Substitutions in a minibinder against a bacterial transcriptional repressor

A helical tyrosine stands out among the many arginines at this site on the target, a bacterial transcriptional repressor. The binder is an 87-residue minibinder. All the interfaces here are computer models, and every effect on binding is predicted from them rather than measured.

Target sequence: MSTTKASSTEPSERVTELRDVLRAAGLRTTMPRMAVYTQLQGARGPVSHGEVAEALEPQGIDRATVYRILIDLCDAGLAQRTDSGDHLWRFELESKRDKHHDAGGHAHFTCTDCGTVECLPKAVLQLTKQPKVPRAVAQKRVEIQVKGVCDACAT

Starting binder: MTIVEYIKSILDELGYDYDDDGGVLFIVSVPLPNGRKRNYFLFPSKNVDPDDEDWSDWLKYEVEVEENGERRKYYVLIREDREEPLQ

Predicted complex (target, then binder):
Amino acid sequence: MSTTKASSTEPSERVTELRDVLRAAGLRTTMPRMAVYTQLQGARGPVSHGEVAEALEPQGIDRATVYRILIDLCDAGLAQRTDSGDHLWRFELESKRDKHHDAGGHAHFTCTDCGTVECLPKAVLQLTKQPKVPRAVAQKRVEIQVKGVCDACAT
Amino acid sequence: MTIVEYIKSILDELGYDYDDDGGVLFIVSVPLPNGRKRNYFLFPSKNVDPDDEDWSDWLKYEVEVEENGERRKYYVLIREDREEPLQ
Repeated sequence: MSTTKASSTEPSERVTELRDVLRAAGLRTTMPRMAVYTQLQGARGPVSHGEVAEALEPQGIDRATVYRILIDLCDAGLAQRTDSGDHLWRFELESKRDKHHDAGGHAHFTCTDCGTVECLPKAVLQLTKQPKVPRAVAQKRVEIQVKGVCDACAT
Repeated sequence: MTIVEYIKSILDELGYDYDDDGGVLFIVSVPLPNGRKRNYFLFPSKNVDPDDEDWSDWLKYEVEVEENGERRKYYVLIREDREEPLQ
């Protein structure tokens, strides 16, 4: 669904660039931190702690460490957390959020069966201007949550 | 009693609101006198080295609980959420 493009940068250059990003933010460049950052970089939308932990389980990174790293990335301004209304925080890199949400009014689709979250193109949903809506809605300073069953979970 | 049950019993007795992520992370809301709230992160973990510099910003408590007849030691790691407190 998302048009996420594969990186053309060589793996050694990507690691160097990632280390530079982390150091510029004041973070040590540990392997678990780089692994979590890379997971967020490749995601199609905001991801939960559990999704990141499952993806990194083969590397032996435990869930508490994943959660701490996600919080550290948010404190450093490299990531943001959102509440999708299901009592789970989800995380997205600030750089991806800026690129995909600069036009305002972006919506996130959450699958009610598997919990996957994807960004929807802004052209799918548009907020109409109404005189009695909160200022945040009128100025598109809101997040829109759309819930349904994804194509993979539908029979 | 599991560590998760122990933590919940303490938070319930204190009357603090909390969300948990399957017992891995607790987000605890502590009321302030002015009607605002302060949020804290709370991790119970056996797998954390408390002397690791990556945890240096966290308060660390050793807790023992009896789980299935065995004494088990955990670290309960606590840190203030740096986002603006609830109003």

The starting design is the current lead for trial 1, where F41L/D54N lowers predicted affinity. Binder position 41 lies on strand 3 and position 54 in a loop. Neither design can be placed reliably on the target, so there are no contacts to explain the loss.

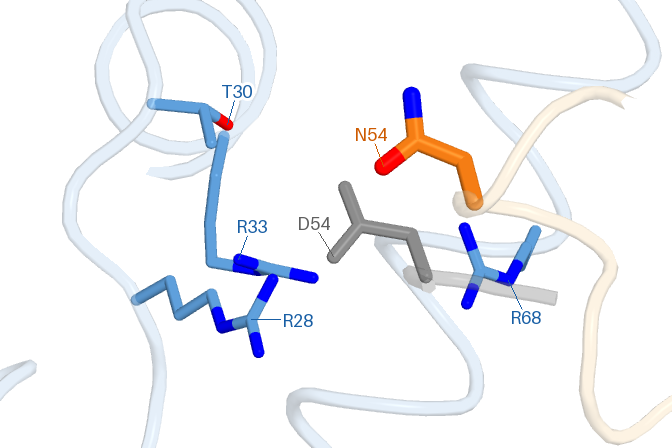
D54N beside target R28, T30, R33 and R68, with the old side chain gray, the new one orange and target residues blue. Here and below, any dashes link polar atoms that lie close in one sampled model; the text goes by what most predictions agree on, which may be fewer bonds.

In trial 2, the predicted effect of D54N alone is detrimental. Asparagine keeps roughly the shape of aspartate without its charge, which suggests that the charge matters, although the binding geometry remains uncertain.

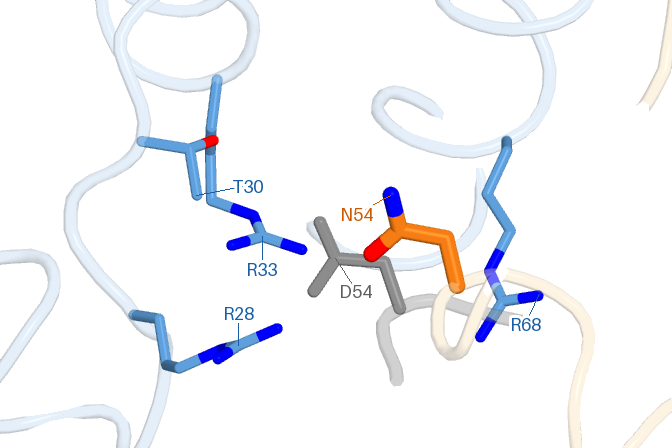
D54N with target R28, T30, R33 and R68.

Trial 3 turns to F43H/S45K, and modelled binding worsens. Strand 3 receives a more polar ring and a long, positive side chain. A lysine could be unwelcome near so many target arginines, but without a dependable pose that is conjecture.

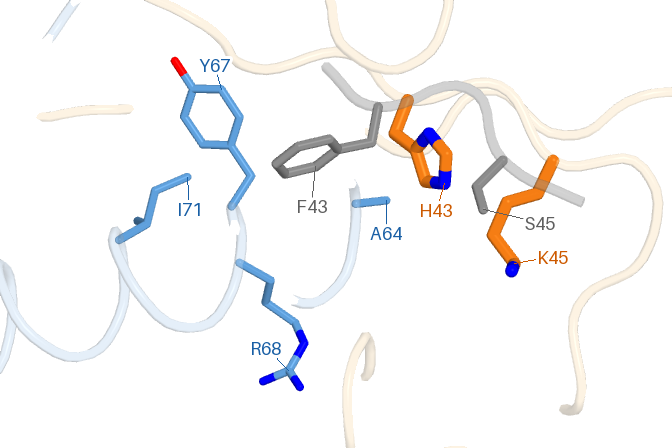
F43H/S45K with target A64, Y67, R68 and I71.

Following F41W/F43W in trial 4, predicted affinity decreases relative to the current lead. Both phenylalanines on strand 3 become larger aromatics, and the extra surface does not settle the binder into a credible orientation.

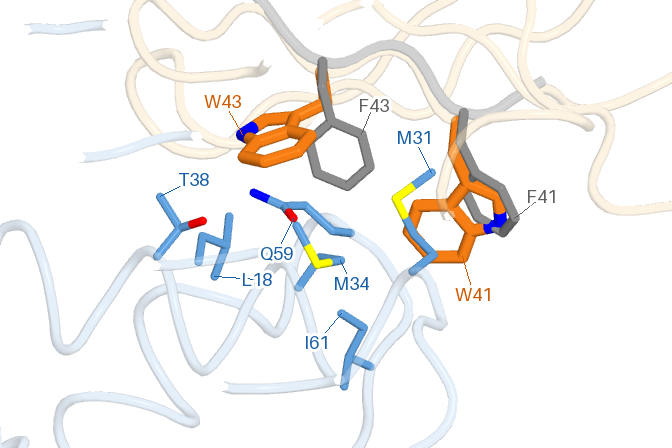
F41W/F43W with target L18, M31, M34, T38, Q59 and I61, the old binder laid onto the new pose.

The computed effect of F41S/E53D in trial 5 is unfavorable. The binder loses a ring from strand 3 and shortens an acidic side chain in a loop. Its placement is still unresolved, neither substitution can be singled out, and the starting design stays.

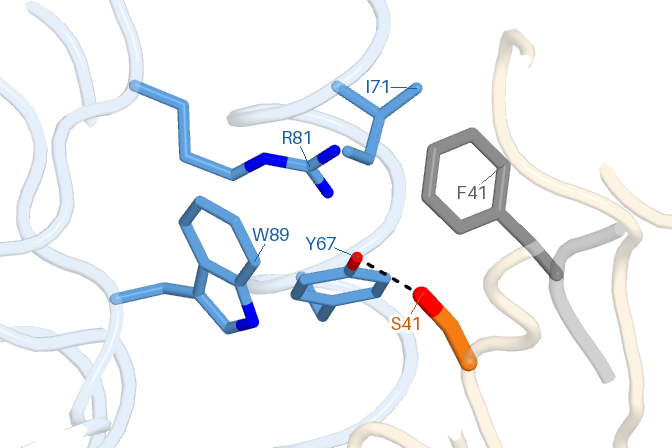
F41S with target Y67, I71, R81 and W89.

Trial 6 takes up D19Y/F43L, and predicted binding improves greatly. The binder now has a well-defined pose, with Y19 on strand 1 against target H87 and L43 against target Y67. A tyrosine offers the histidine a broader face than aspartate does, and leucine may fit beside the target's ring more easily than phenylalanine. The credit cannot be divided, and both substitutions enter the current lead.

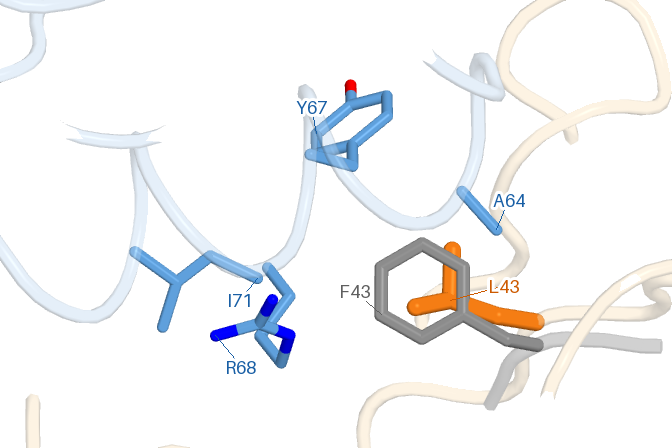
F43L with target A64, Y67, R68 and I71.

With F41Y/D52L in trial 7, expected affinity falls sharply. In the current lead, binder F41 rests against target I71 and W89, while binder D52 grazes target R28. The variant no longer docks convincingly. A hydroxyl pushed into a nonpolar patch could be responsible, as could the removal of an acid near an arginine.

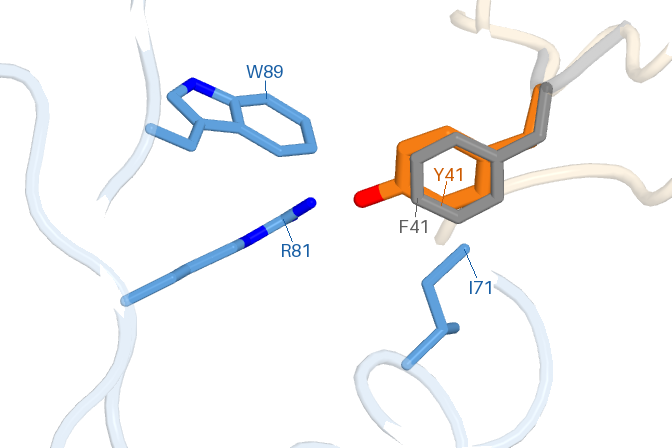
F41Y with target I71, R81 and W89, the variant laid onto the earlier design's pose.

In trial 8, P44I has a favorable effect on predicted binding. Either residue only brushes target A64, and binder V24 loses its contact with target H49, so the contacts do not explain the gain. The likelier cause is within strand 3, since proline lacks a backbone amide hydrogen and tends to disrupt sheets, whereas isoleucine suits them. The substitution is carried forward.

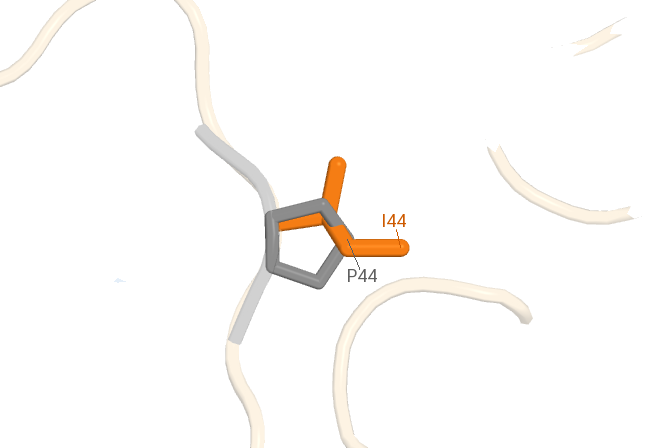
P44I, with no target residue close enough to be drawn.

Trial 9 concerns S45H, and computed binding weakens. Binder S45 hydrogen-bonds to target D62. Histidine keeps that bond and adds packing against target A64, but binder L86 comes away from target W89. Perhaps the larger side chain shifts the binder, where serine supplies the bond without crowding.

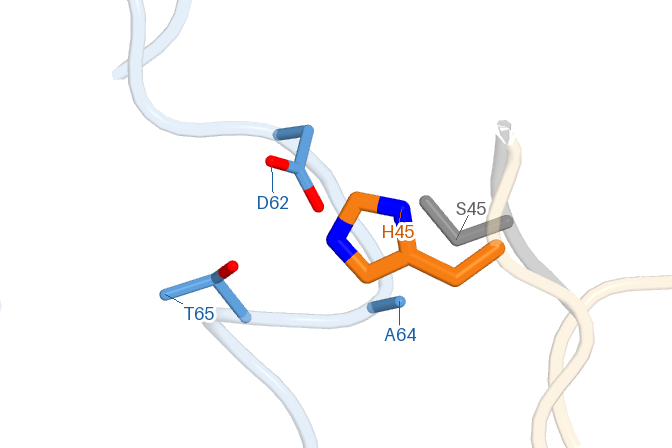
S45H with target D62, A64 and T65.

After Y19F/D20V in trial 10, predicted affinity is about the same. In the current lead, binder Y19 both leans on target H87 and hydrogen-bonds to its backbone. Phenylalanine gives up the bond but touches target L88 as well as H87, so the hydroxyl looks dispensable. Binder position 20 makes no lasting contact either way, and the pair is not kept.

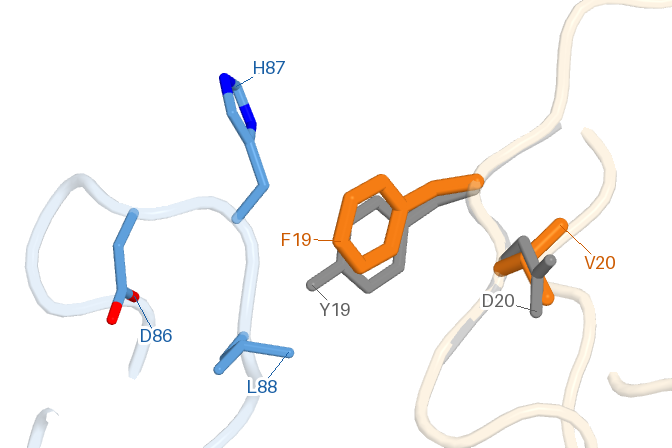
Y19F/D20V with target D86, H87 and L88.

The modelled effect of D21L/S45Y in trial 11 is severely detrimental. Binder D21, on strand 1, lies against target Y67 and hydrogen-bonds to it, while binder S45 bonds to target D62. Leucine cannot make the former bond, and tyrosine may be too long for the latter. The variant has no trustworthy pose in which to check either idea.

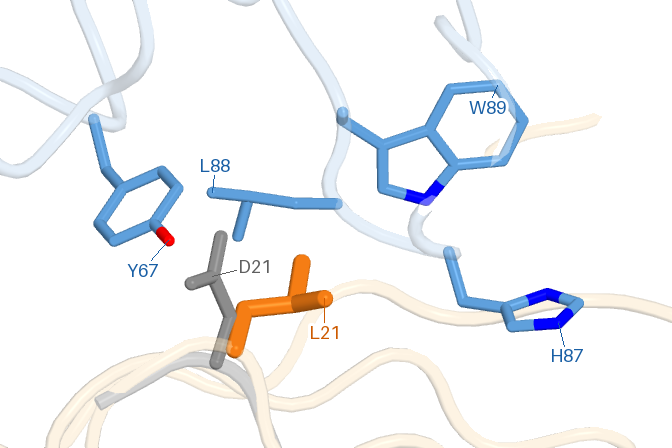
D21L with target Y67, H87, L88 and W89, the variant laid onto the earlier design's pose.

Trial 12 brings D54Y, and predicted binding becomes far worse. Binder D54 forms salt bridges with target R28, R33 and R68. Tyrosine lies against those same arginines and target T30, but cannot balance their charge. New packing of binder V24 on target H49 and binder F41 on target W89 does not compensate. As with D54N, the missing carboxylate is the probable cause.

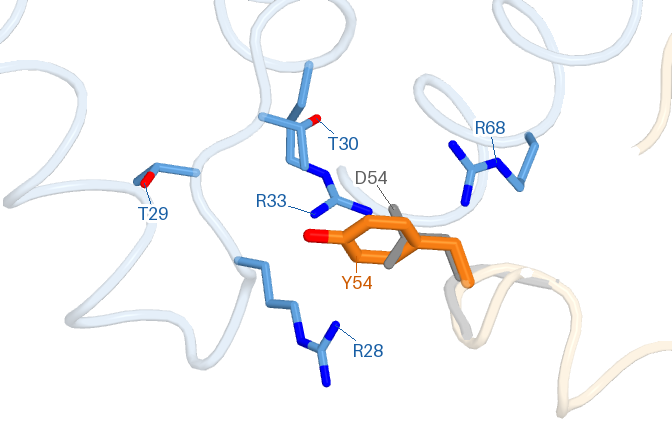
D54Y with target R28, T29, T30, R33 and R68.

Following L25V/I44P in trial 13, computed affinity decreases. Valine, like leucine, reaches target Y67 from strand 2, while proline loses the glancing contact with target A64. Elsewhere, binder F41 and N47 gain contacts with target Y67 and D62 respectively, but binder D54 and W58 let go of target R33 and I71. Given trial 8, the proline's return to strand 3 is the main suspect.

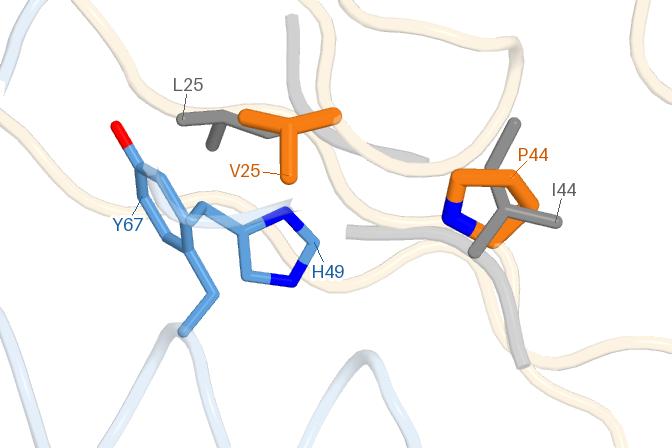
L25V/I44P with target H49 and Y67.

In trial 14, the effect of N39S/D54G on predicted binding is harmful. Binder position 39, on strand 3, has no consistent target partner before or after. Glycine at 54 abandons the salt bridges and only skims target R68. Binder F41 gains target R81 and binder L86 leaves target W89, but the lost charge best fits the other results at 54.

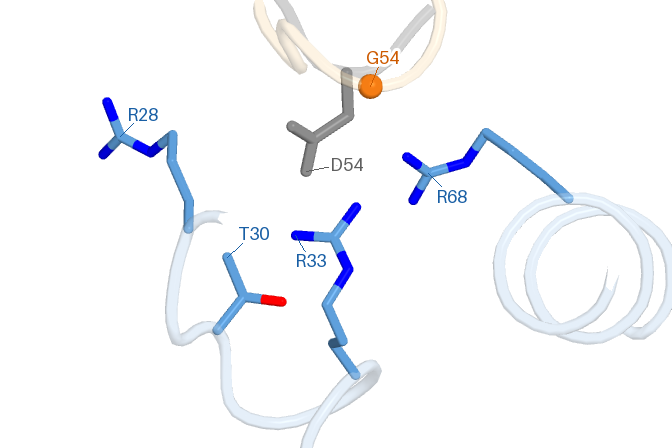
D54G with target R28, T30, R33 and R68.

Trial 15 introduces D20E/L25I, and modelled binding improves. Binder position 20 still has no regular partner, while I25 keeps target Y67 and adds target H49. Binder F41 also reaches that tyrosine. This packing may outweigh the loss of binder Y19's hydrogen bond and of the contacts from binder W58 and L86 to target I71 and W89. Neither substitution is tested alone, and both join the current lead.

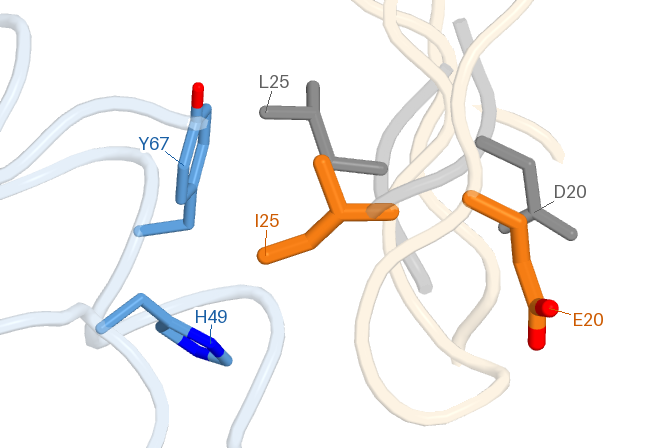
D20E/L25I with target H49 and Y67.

With Y19N/D52P in trial 16, expected affinity drops. Asparagine scarcely reaches target H87, where the tyrosine packs, and proline removes the salt bridge that binder D52 makes with target R28. Binder D54 also loses its bridges to target R33 and R68, which suggests that proline reshapes the loop. Either substitution could account for the decline.

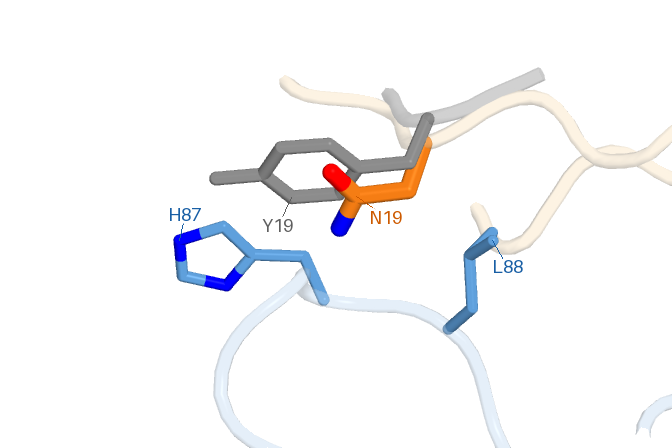
Y19N with target H87 and L88.

The predicted effect of D81I in trial 17 is strongly unfavorable. Binder D81, in a loop, forms a salt bridge with target R81, which isoleucine hardly touches. Binder V24 also parts from target R63 and A64, so the charge pair may help to seat the binder as a whole.

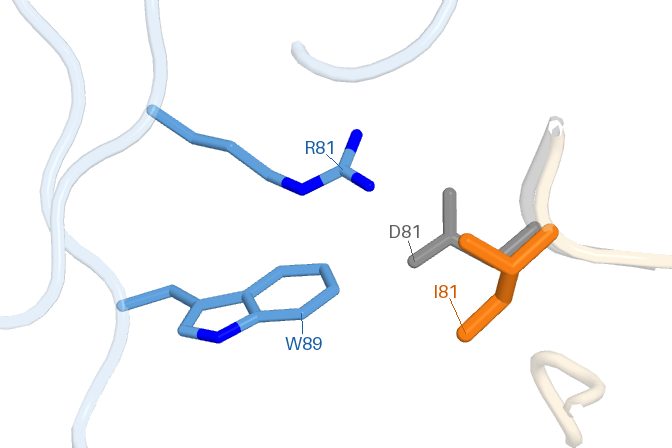
D81I with target R81 and W89.

Trial 18 combines I25V/Q87Y, and computed binding holds roughly level. Valine retains target Y67 but not H49, and the binder's terminal residue finds no stable partner in either form. Binder L86 regains target W89 as binder V24 loses target A64. The contact with target H49 therefore seems optional, and the current lead is unchanged.

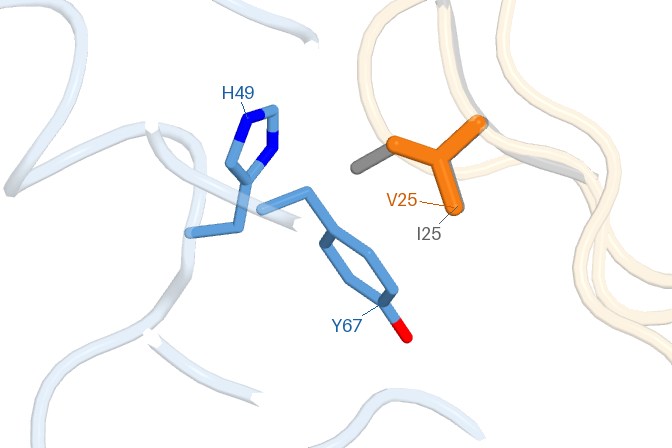
I25V with target H49 and Y67.

The best design overall comes from trial 15 and carries D19Y/D20E/L25I/F43L/P44I. It is predicted to bind far better than the start, with a confidently modelled interface.

Final binder: MTIVEYIKSILDELGYDYYEDGGVIFIVSVPLPNGRKRNYFLLISKNVDPDDEDWSDWLKYEVEVEENGERRKYYVLIREDREEPLQ

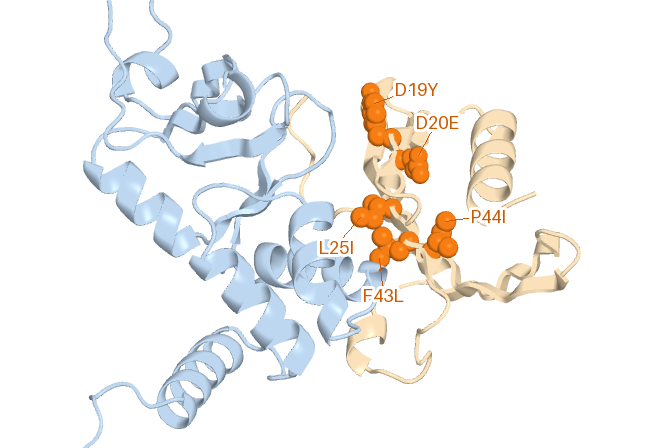
The whole final complex, with the target pale blue, the binder pale orange and side chains that differ from the start as orange spheres.

Against this target, the predictions favor a largely nonpolar sheet face flanked by acidic loops. Binder I25, F41 and L43 gather around target Y67, with binder F41 also on target I71 and binder I27 on target W89. The better designs have a branched aliphatic residue at 25, phenylalanine at 41, leucine at 43 and an aromatic ring at 19 for target H87. Isoleucine at 44 appears to support the strand, and serine at 45 offers a compact partner for target D62.

Among the binder's charges, the strongest evidence is for D54, facing target R28, R33 and R68, and for D81, facing target R81. Binder D52 and E83 add salt bridges at these respective spots. Binder R79 and R82 pair with target D75, and binder W55 and W58 cover target R68, though none of these four is varied. The predictions argue against proline at 44, bulky residues at 45 and, above all, trading the acids at 54 or 81 for uncharged side chains, even ones that add packing.